# Fitting a minibinder to a Rieske domain

Our target was a Rieske domain-containing protein from Thioflexithrix psekupsensis, with this sequence: MTQLDTDWLPLAELYQIPEQGCLFILVNDDLLLVGREGENVHCFEAKCPHLGYSLELGQVNGDSITCPFHKYRFSLKDGHCRNAICDNLTRYEVKIENQHAFVKFNR

We started from this 92-residue minibinder: SRKREIREVINKIKKVKVSQYVTRQQKEYNKEYIKEYGKMIKEIKDKDSKLYKETVKDRKELKKFLKKLSKKEVRVDKELEELLKELIKLLN

A model of the two together, with the target as the first chain:
Amino acid sequence: MTQLDTDWLPLAELYQIPEQGCLFILVNDDLLLVGREGENVHCFEAKCPHLGYSLELGQVNGDSITCPFHKYRFSLKDGHCRNAICDNLTRYEVKIENQHAFVKFNR
Amino acid sequence: SRKREIREVINKIKKVKVSQYVTRQQKEYNKEYIKEYGKMIKEIKDKDSKLYKETVKDRKELKKFLKKLSKKEVRVDKELEELLKELIKLLN
């Protein structure tokens, strides 16, 4: 990789991103979960920070997702854990250009 | 139309492939941690400690979930196989 600071990768077209629940997208072998409120797109690593369980295996309920292991629940809006003292989901920077969402993959 | 049916099957295949990848990776994670926690349980001397009790509990849950992942893998592998057959049929 020749640009460590500014790699923007295609994520999804805006209309594909649900306002209820989330869309799971595999980008460079990392699973991401993506949601939106209107034109505001939120992207997180689809991995529970407790033991690293995949959230694709979890339960989505409206604006939250519950890890199948130990049942930690995270907001799909801000990635915060709602029902325990637990780290938040890793958040990724997103930009929107011409109705397409892009994710900034390195930090 | 046939073109629309092909696109729909391809989209389903993409989604199922994500599920297949995740399931297989999580199975390997669980197997690795079941092994490591087994070693920890043999080495912990104080069986009334919080560490011992939590390690035993987590290992039991990893084993339980591994069984669920194995069942899911069978279902996902079969679903992918059926979708690939459907795609081939539509392309002929």

Let's look at the site. The target offered L23, F24, L26 and L31 on strands, E56 and L57 on a helix, and L51, Y53, S54, P68, F69 and H70 on loops. The binder's helix 1 ran from target L26 across to Y53, while its helix 2 lay along H70, F69, P68 and L57.

Every structure and binding effect here is a model prediction, and none is an experimental finding. Each mutant was made from the best design so far, which I'll call the reference, and compared with it.

## Around target Y53, L57 and the P68–H70 loop

We began with Q26->E, in helix 1. The binder's glutamine packed against target Y53 and L57 and hydrogen-bonded to the backbone of S54. Our calculations indicated that Q26->E strongly disfavored complex formation, and we kept the starting design. The mutant had no reliable docked structure. Glutamate has nearly the same shape, but it cannot donate a hydrogen bond, and its charge was probably costly to bury beside those nonpolar groups.

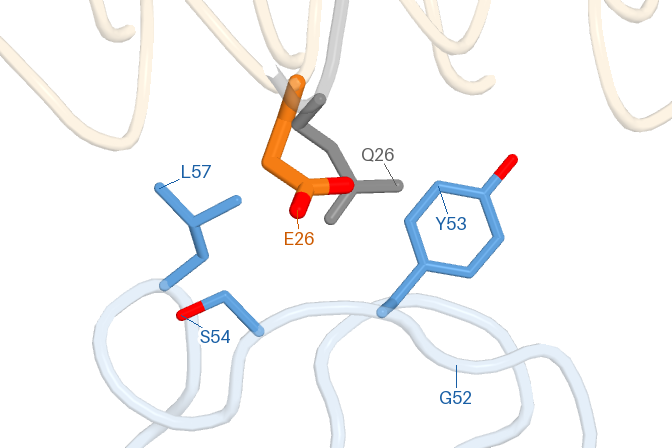
Q26->E beside target Y53, S54 and L57, with the old side chain in gray, the new one in orange and target residues in blue. Each close-up shows one of several predicted models, with close polar atoms joined by dashes; a bond that most other predictions lack is treated as absent in the text.

Next came L69->W, in helix 2, where the binder's leucine rested on target L57. Due to this substitution, the predicted interaction was severely undermined. No convincing binding arrangement emerged. The likely difficulty was fitting a large, rigid indole where two leucines had met.

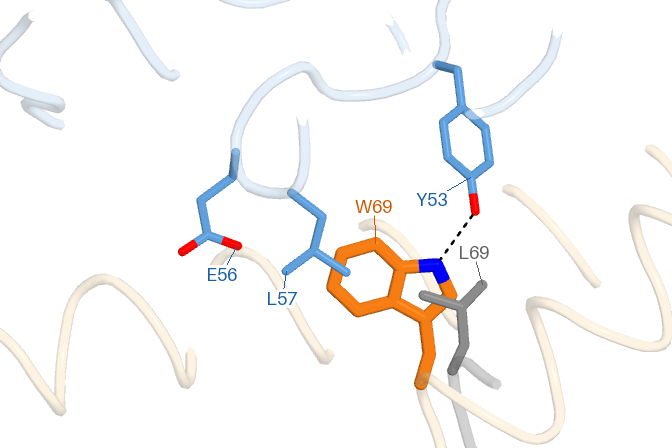
L69->W near target Y53, E56 and L57.

One helical turn earlier, F65->N replaced a binder phenylalanine that lay against target Y53 and P68. When it was modeled, the complex was greatly destabilized, and the binder could not be placed with confidence. Those target rings present nonpolar faces, which a short, polar asparagine would presumably cover poorly.

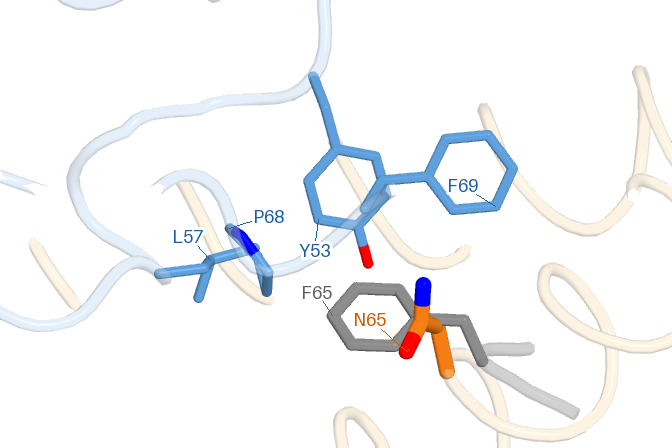
F65->N among target Y53, L57, P68 and F69.

Then D58->R changed a helix 2 aspartate that hydrogen-bonded to target H70. In this variant, predicted recognition of the target was far poorer. We had no trustworthy complex to inspect, but arginine is much longer, reverses the charge and cannot accept a hydrogen bond as a carboxylate does. Losing that pairing with the histidine was a plausible cause.

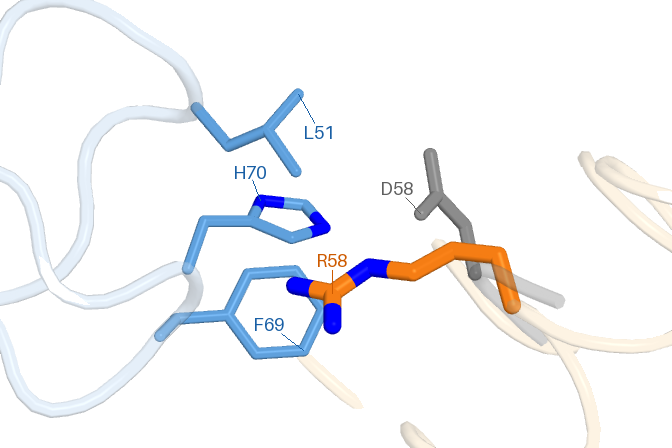
D58->R, laid onto the earlier design's pose, with target L51, F69 and H70.

Nearby was E61->Q, at a binder glutamate that leaned on target F69. In terms of predicted binding, this substitution made the binder superior to the reference, and the mutant took over that role. The glutamine kept the packing and added a hydrogen bond to the F69 backbone, while binder V18 picked up contact with target L26. A neutral amide can donate to a backbone carbonyl, and it probably sat more comfortably than a charge beside the phenyl ring. Notice that this was the same chemical swap we had made at binder position 26, with a different predicted result in different surroundings.

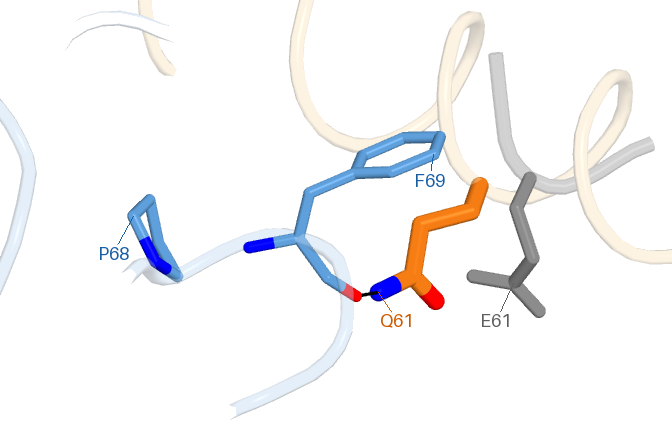
E61->Q next to target P68 and F69.

With Q61 in place, we tried F65->R. The binder's phenylalanine now touched target F69 as well as Y53 and P68. Our calculations indicated that F65->R heavily disfavored complex formation, leaving no dependable pose. Arginine has plenty of reach, but it would have brought a charge into a nonpolar patch, with target K71 nearby.

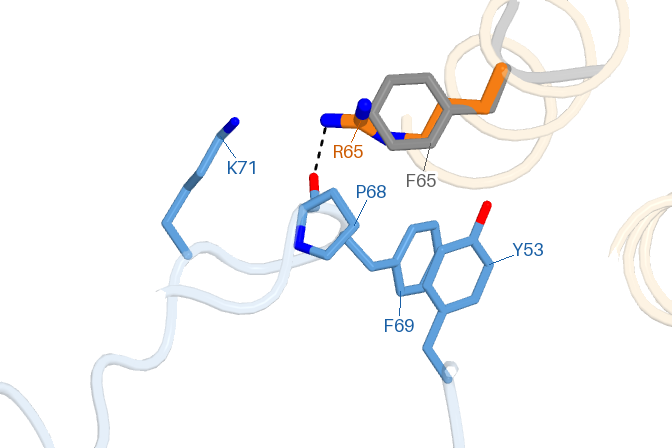
F65->R with target Y53, P68, F69 and K71.

F65->L replaced that same ring, with its contacts to target Y53, P68 and F69. Due to this substitution, the modeled interaction was reinforced, and we carried L65 forward with Q61. The leucine held on to Y53 and P68 but let go of F69. Elsewhere, binder S19 gained a hydrogen bond to target E56, binder Q61 gained one to the P68 backbone, and binder V22 lost contact with target L57. Taken together, the mutants at position 65 suggested a need for a hydrophobic side chain, with the smaller leucine perhaps letting the helices settle more favorably.

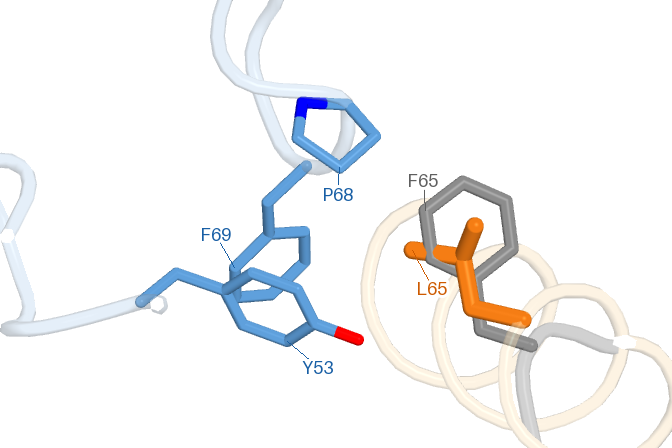
F65->L against target Y53, P68 and F69.

## Helix 1 and the region around target L26

Now let's move to Y21->W, where the binder's tyrosine packed against target L26. When this was modeled, the stability of the complex was essentially unaffected, so the reference stayed. The tryptophan only grazed target L26 and D29, and a contact between binder K15 and target L23 disappeared. The bigger ring apparently found no extra surface to use, and the loosened contacts seemed to matter little.

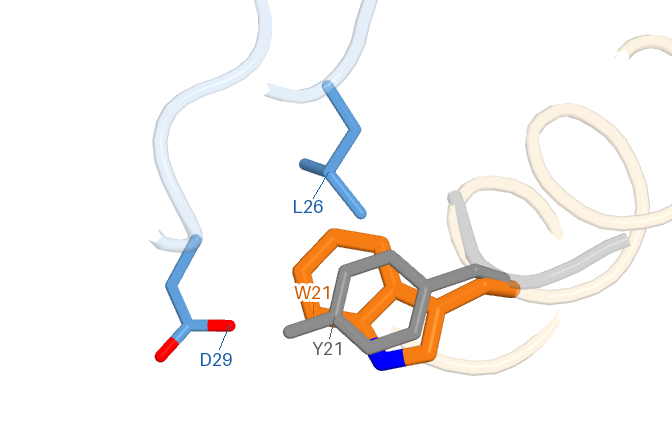
Y21->W near target L26 and D29.

Earlier in the helix, N11->D changed a binder asparagine that just brushed target Y15 and Q16. In this variant, predicted recognition was intact but no better, and we kept the asparagine. The aspartate had no persistent partner, and binder K15 again left target L23. This position was probably too peripheral for the new charge to count.

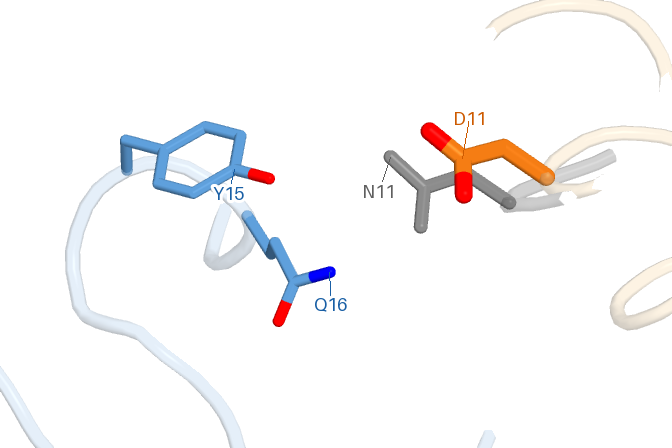
N11->D with target Y15 and Q16.

V18->I added a methylene group to a binder valine resting on target L26. In terms of expected binding, the mutant was on par with the reference, and we did not adopt it. Isoleucine made the same contact. Both side chains are branched and nonpolar, so they presumably did the same job.

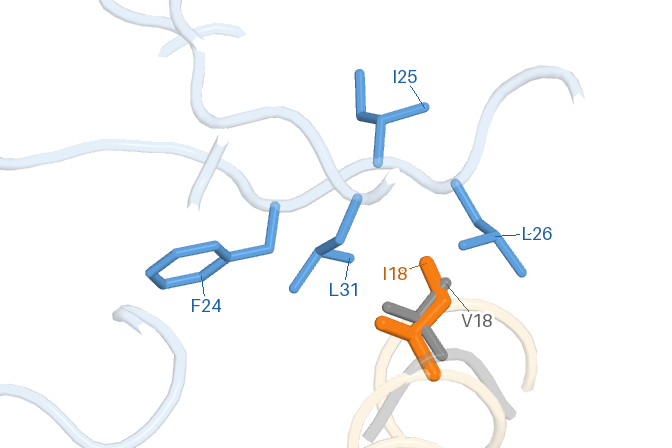
V18->I facing target F24, I25, L26 and L31.

## Along helix 2

Back on helix 2, L69->F put a phenyl ring in place of the binder leucine that touched target L57. Our calculations indicated that it strongly disfavored complex formation, and they offered no credible docking. Phenylalanine is smaller than tryptophan and thoroughly hydrophobic, so hydrophobicity alone did not seem to be enough. A flat, rigid ring was probably the wrong shape for this space.

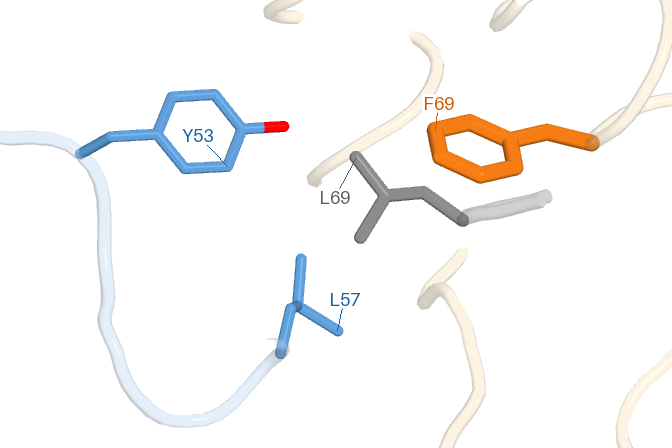
L69->F, laid onto the earlier design's pose, beside target Y53 and L57.

Then came D58->L. By this stage, the binder's aspartate packed against target F69 and H70 and still hydrogen-bonded to H70. Due to this substitution, the predicted interaction was badly undermined, with no well-defined complex. Leucine is close to aspartate in size and outline, but its side chain cannot hydrogen-bond. Since arginine had fared similarly, the likely common cause was losing a short acceptor for the histidine.

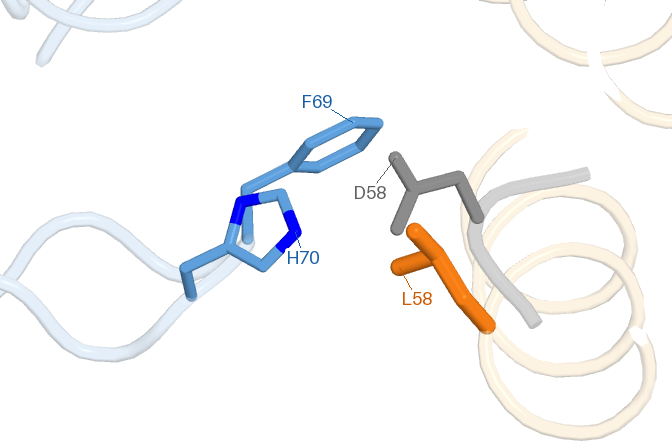
D58->L next to target F69 and H70.

K72->R exchanged a binder lysine that formed a salt bridge with target E56 and lay against L57. When it was modeled, the complex was stabilized, and this mutant became the reference, carrying Q61, L65 and R72. Arginine kept both interactions. Binder V22 regained target L57, while binder K15 lost target L23. The broad guanidinium group may have paired better with the carboxylate, although the contacts alone did not establish why.

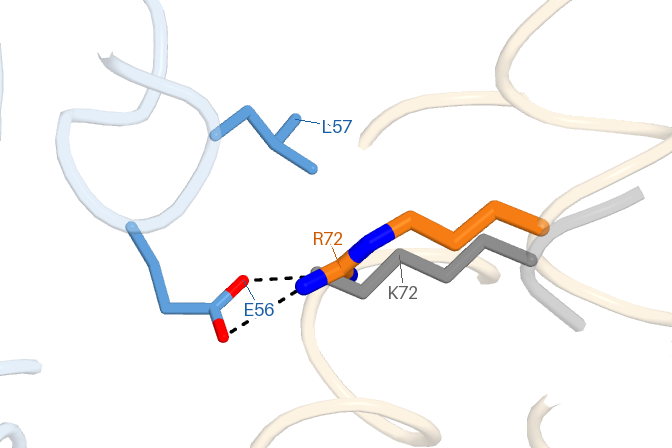
K72->R with target E56 and L57.

Farther along the helix, K85->A shortened a binder lysine with no lasting target contact. In this variant, computed recognition was unchanged, and the reference stood. The alanine made no regular contact either. Alanine suits a helix, and this far from the target the lost charge apparently made little difference.

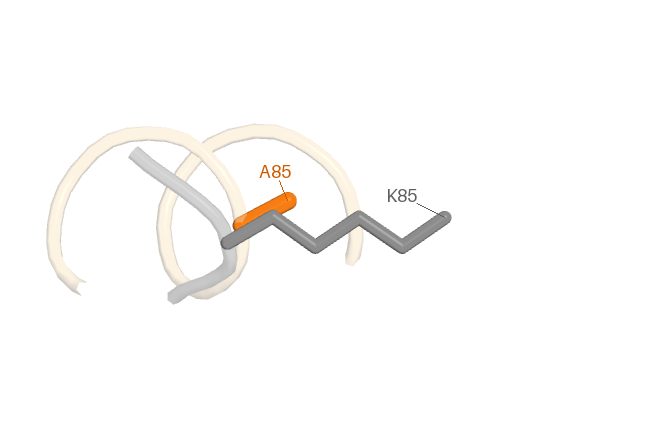
K85->A, with no target residue close enough to be drawn.

## Facing the target's leucines

V18->Y took us back to helix 1, where the binder's valine now only skimmed target F24, L26 and L31. In terms of predicted binding, the mutant was far inferior to the reference. The tyrosine did pack against target L26 and D29, and it hydrogen-bonded to the D29 backbone. But binder S19 lost its hydrogen bond to target E56, and binder V22 came off target L57. Where isoleucine had fitted, the larger ring probably displaced the helix. You can gain contacts at one residue and pay for them at its neighbors.

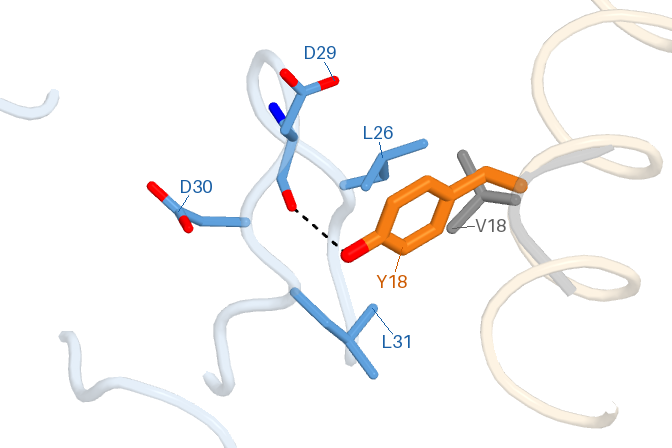
V18->Y, with the old binder laid onto the new pose, near target L26, D29, D30 and L31.

L69->Y again replaced the binder leucine resting on target L57. Our calculations indicated that it greatly disfavored complex formation. The tyrosine touched both L57 and target Y53, so the contacts themselves did not explain the drop. With all three aromatic replacements faring poorly, the simplest inference was that their bulk strained the fit.

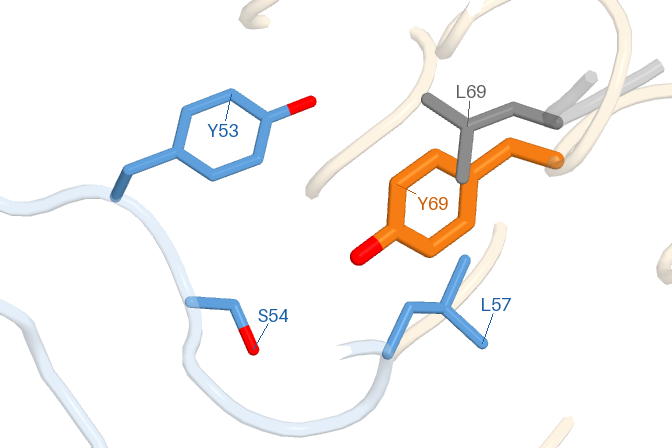
L69->Y among target Y53, S54 and L57.

## What this target wants

The best design overall combined E61->Q, F65->L and K72->R. It was predicted to bind far better than the starting design, with a confidently modeled interface, and this was its sequence: SRKREIREVINKIKKVKVSQYVTRQQKEYNKEYIKEYGKMIKEIKDKDSKLYKETVKDRKQLKKLLKKLSKREVRVDKELEELLKELIKLLN

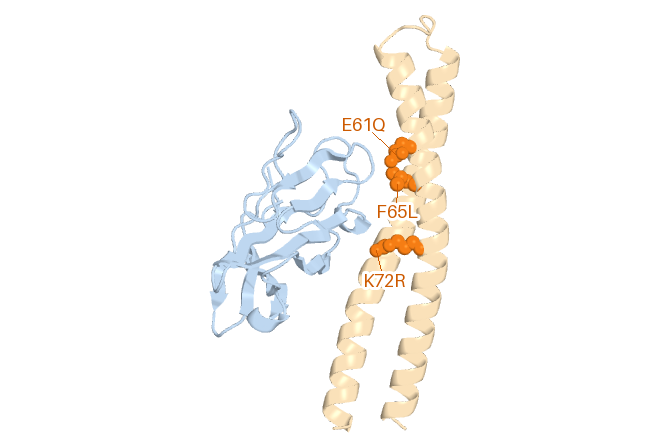
The whole final complex, with the target in pale blue, the binder in pale orange and the side chains that differ from the start as orange spheres.

So what should you take away? The predictions favored nonpolar side chains of moderate size over the target's hydrophobic surface: leucine at binder position 65 against Y53 and P68, leucine at 69 against L57, and valine or isoleucine at 18 near L26.

Around these, they favored well-matched polar groups. Binder Q26 met the target's S54 backbone, binder D58 met H70, binder Q61 met the P68 backbone while packing on F69, and binder R72 paired with E56.

Binder S19, V22, Y29, N30 and L62 also contacted the target, but they were never varied, so their preferences remained open. Positions 11, 21 and 85 each tolerated the one substitution tried.

Above all, the predictions argued against aromatic rings at binder position 69, tyrosine at 18, polar or charged side chains at 65, a negative charge at 26, and giving up the hydrogen-bond acceptor at 58.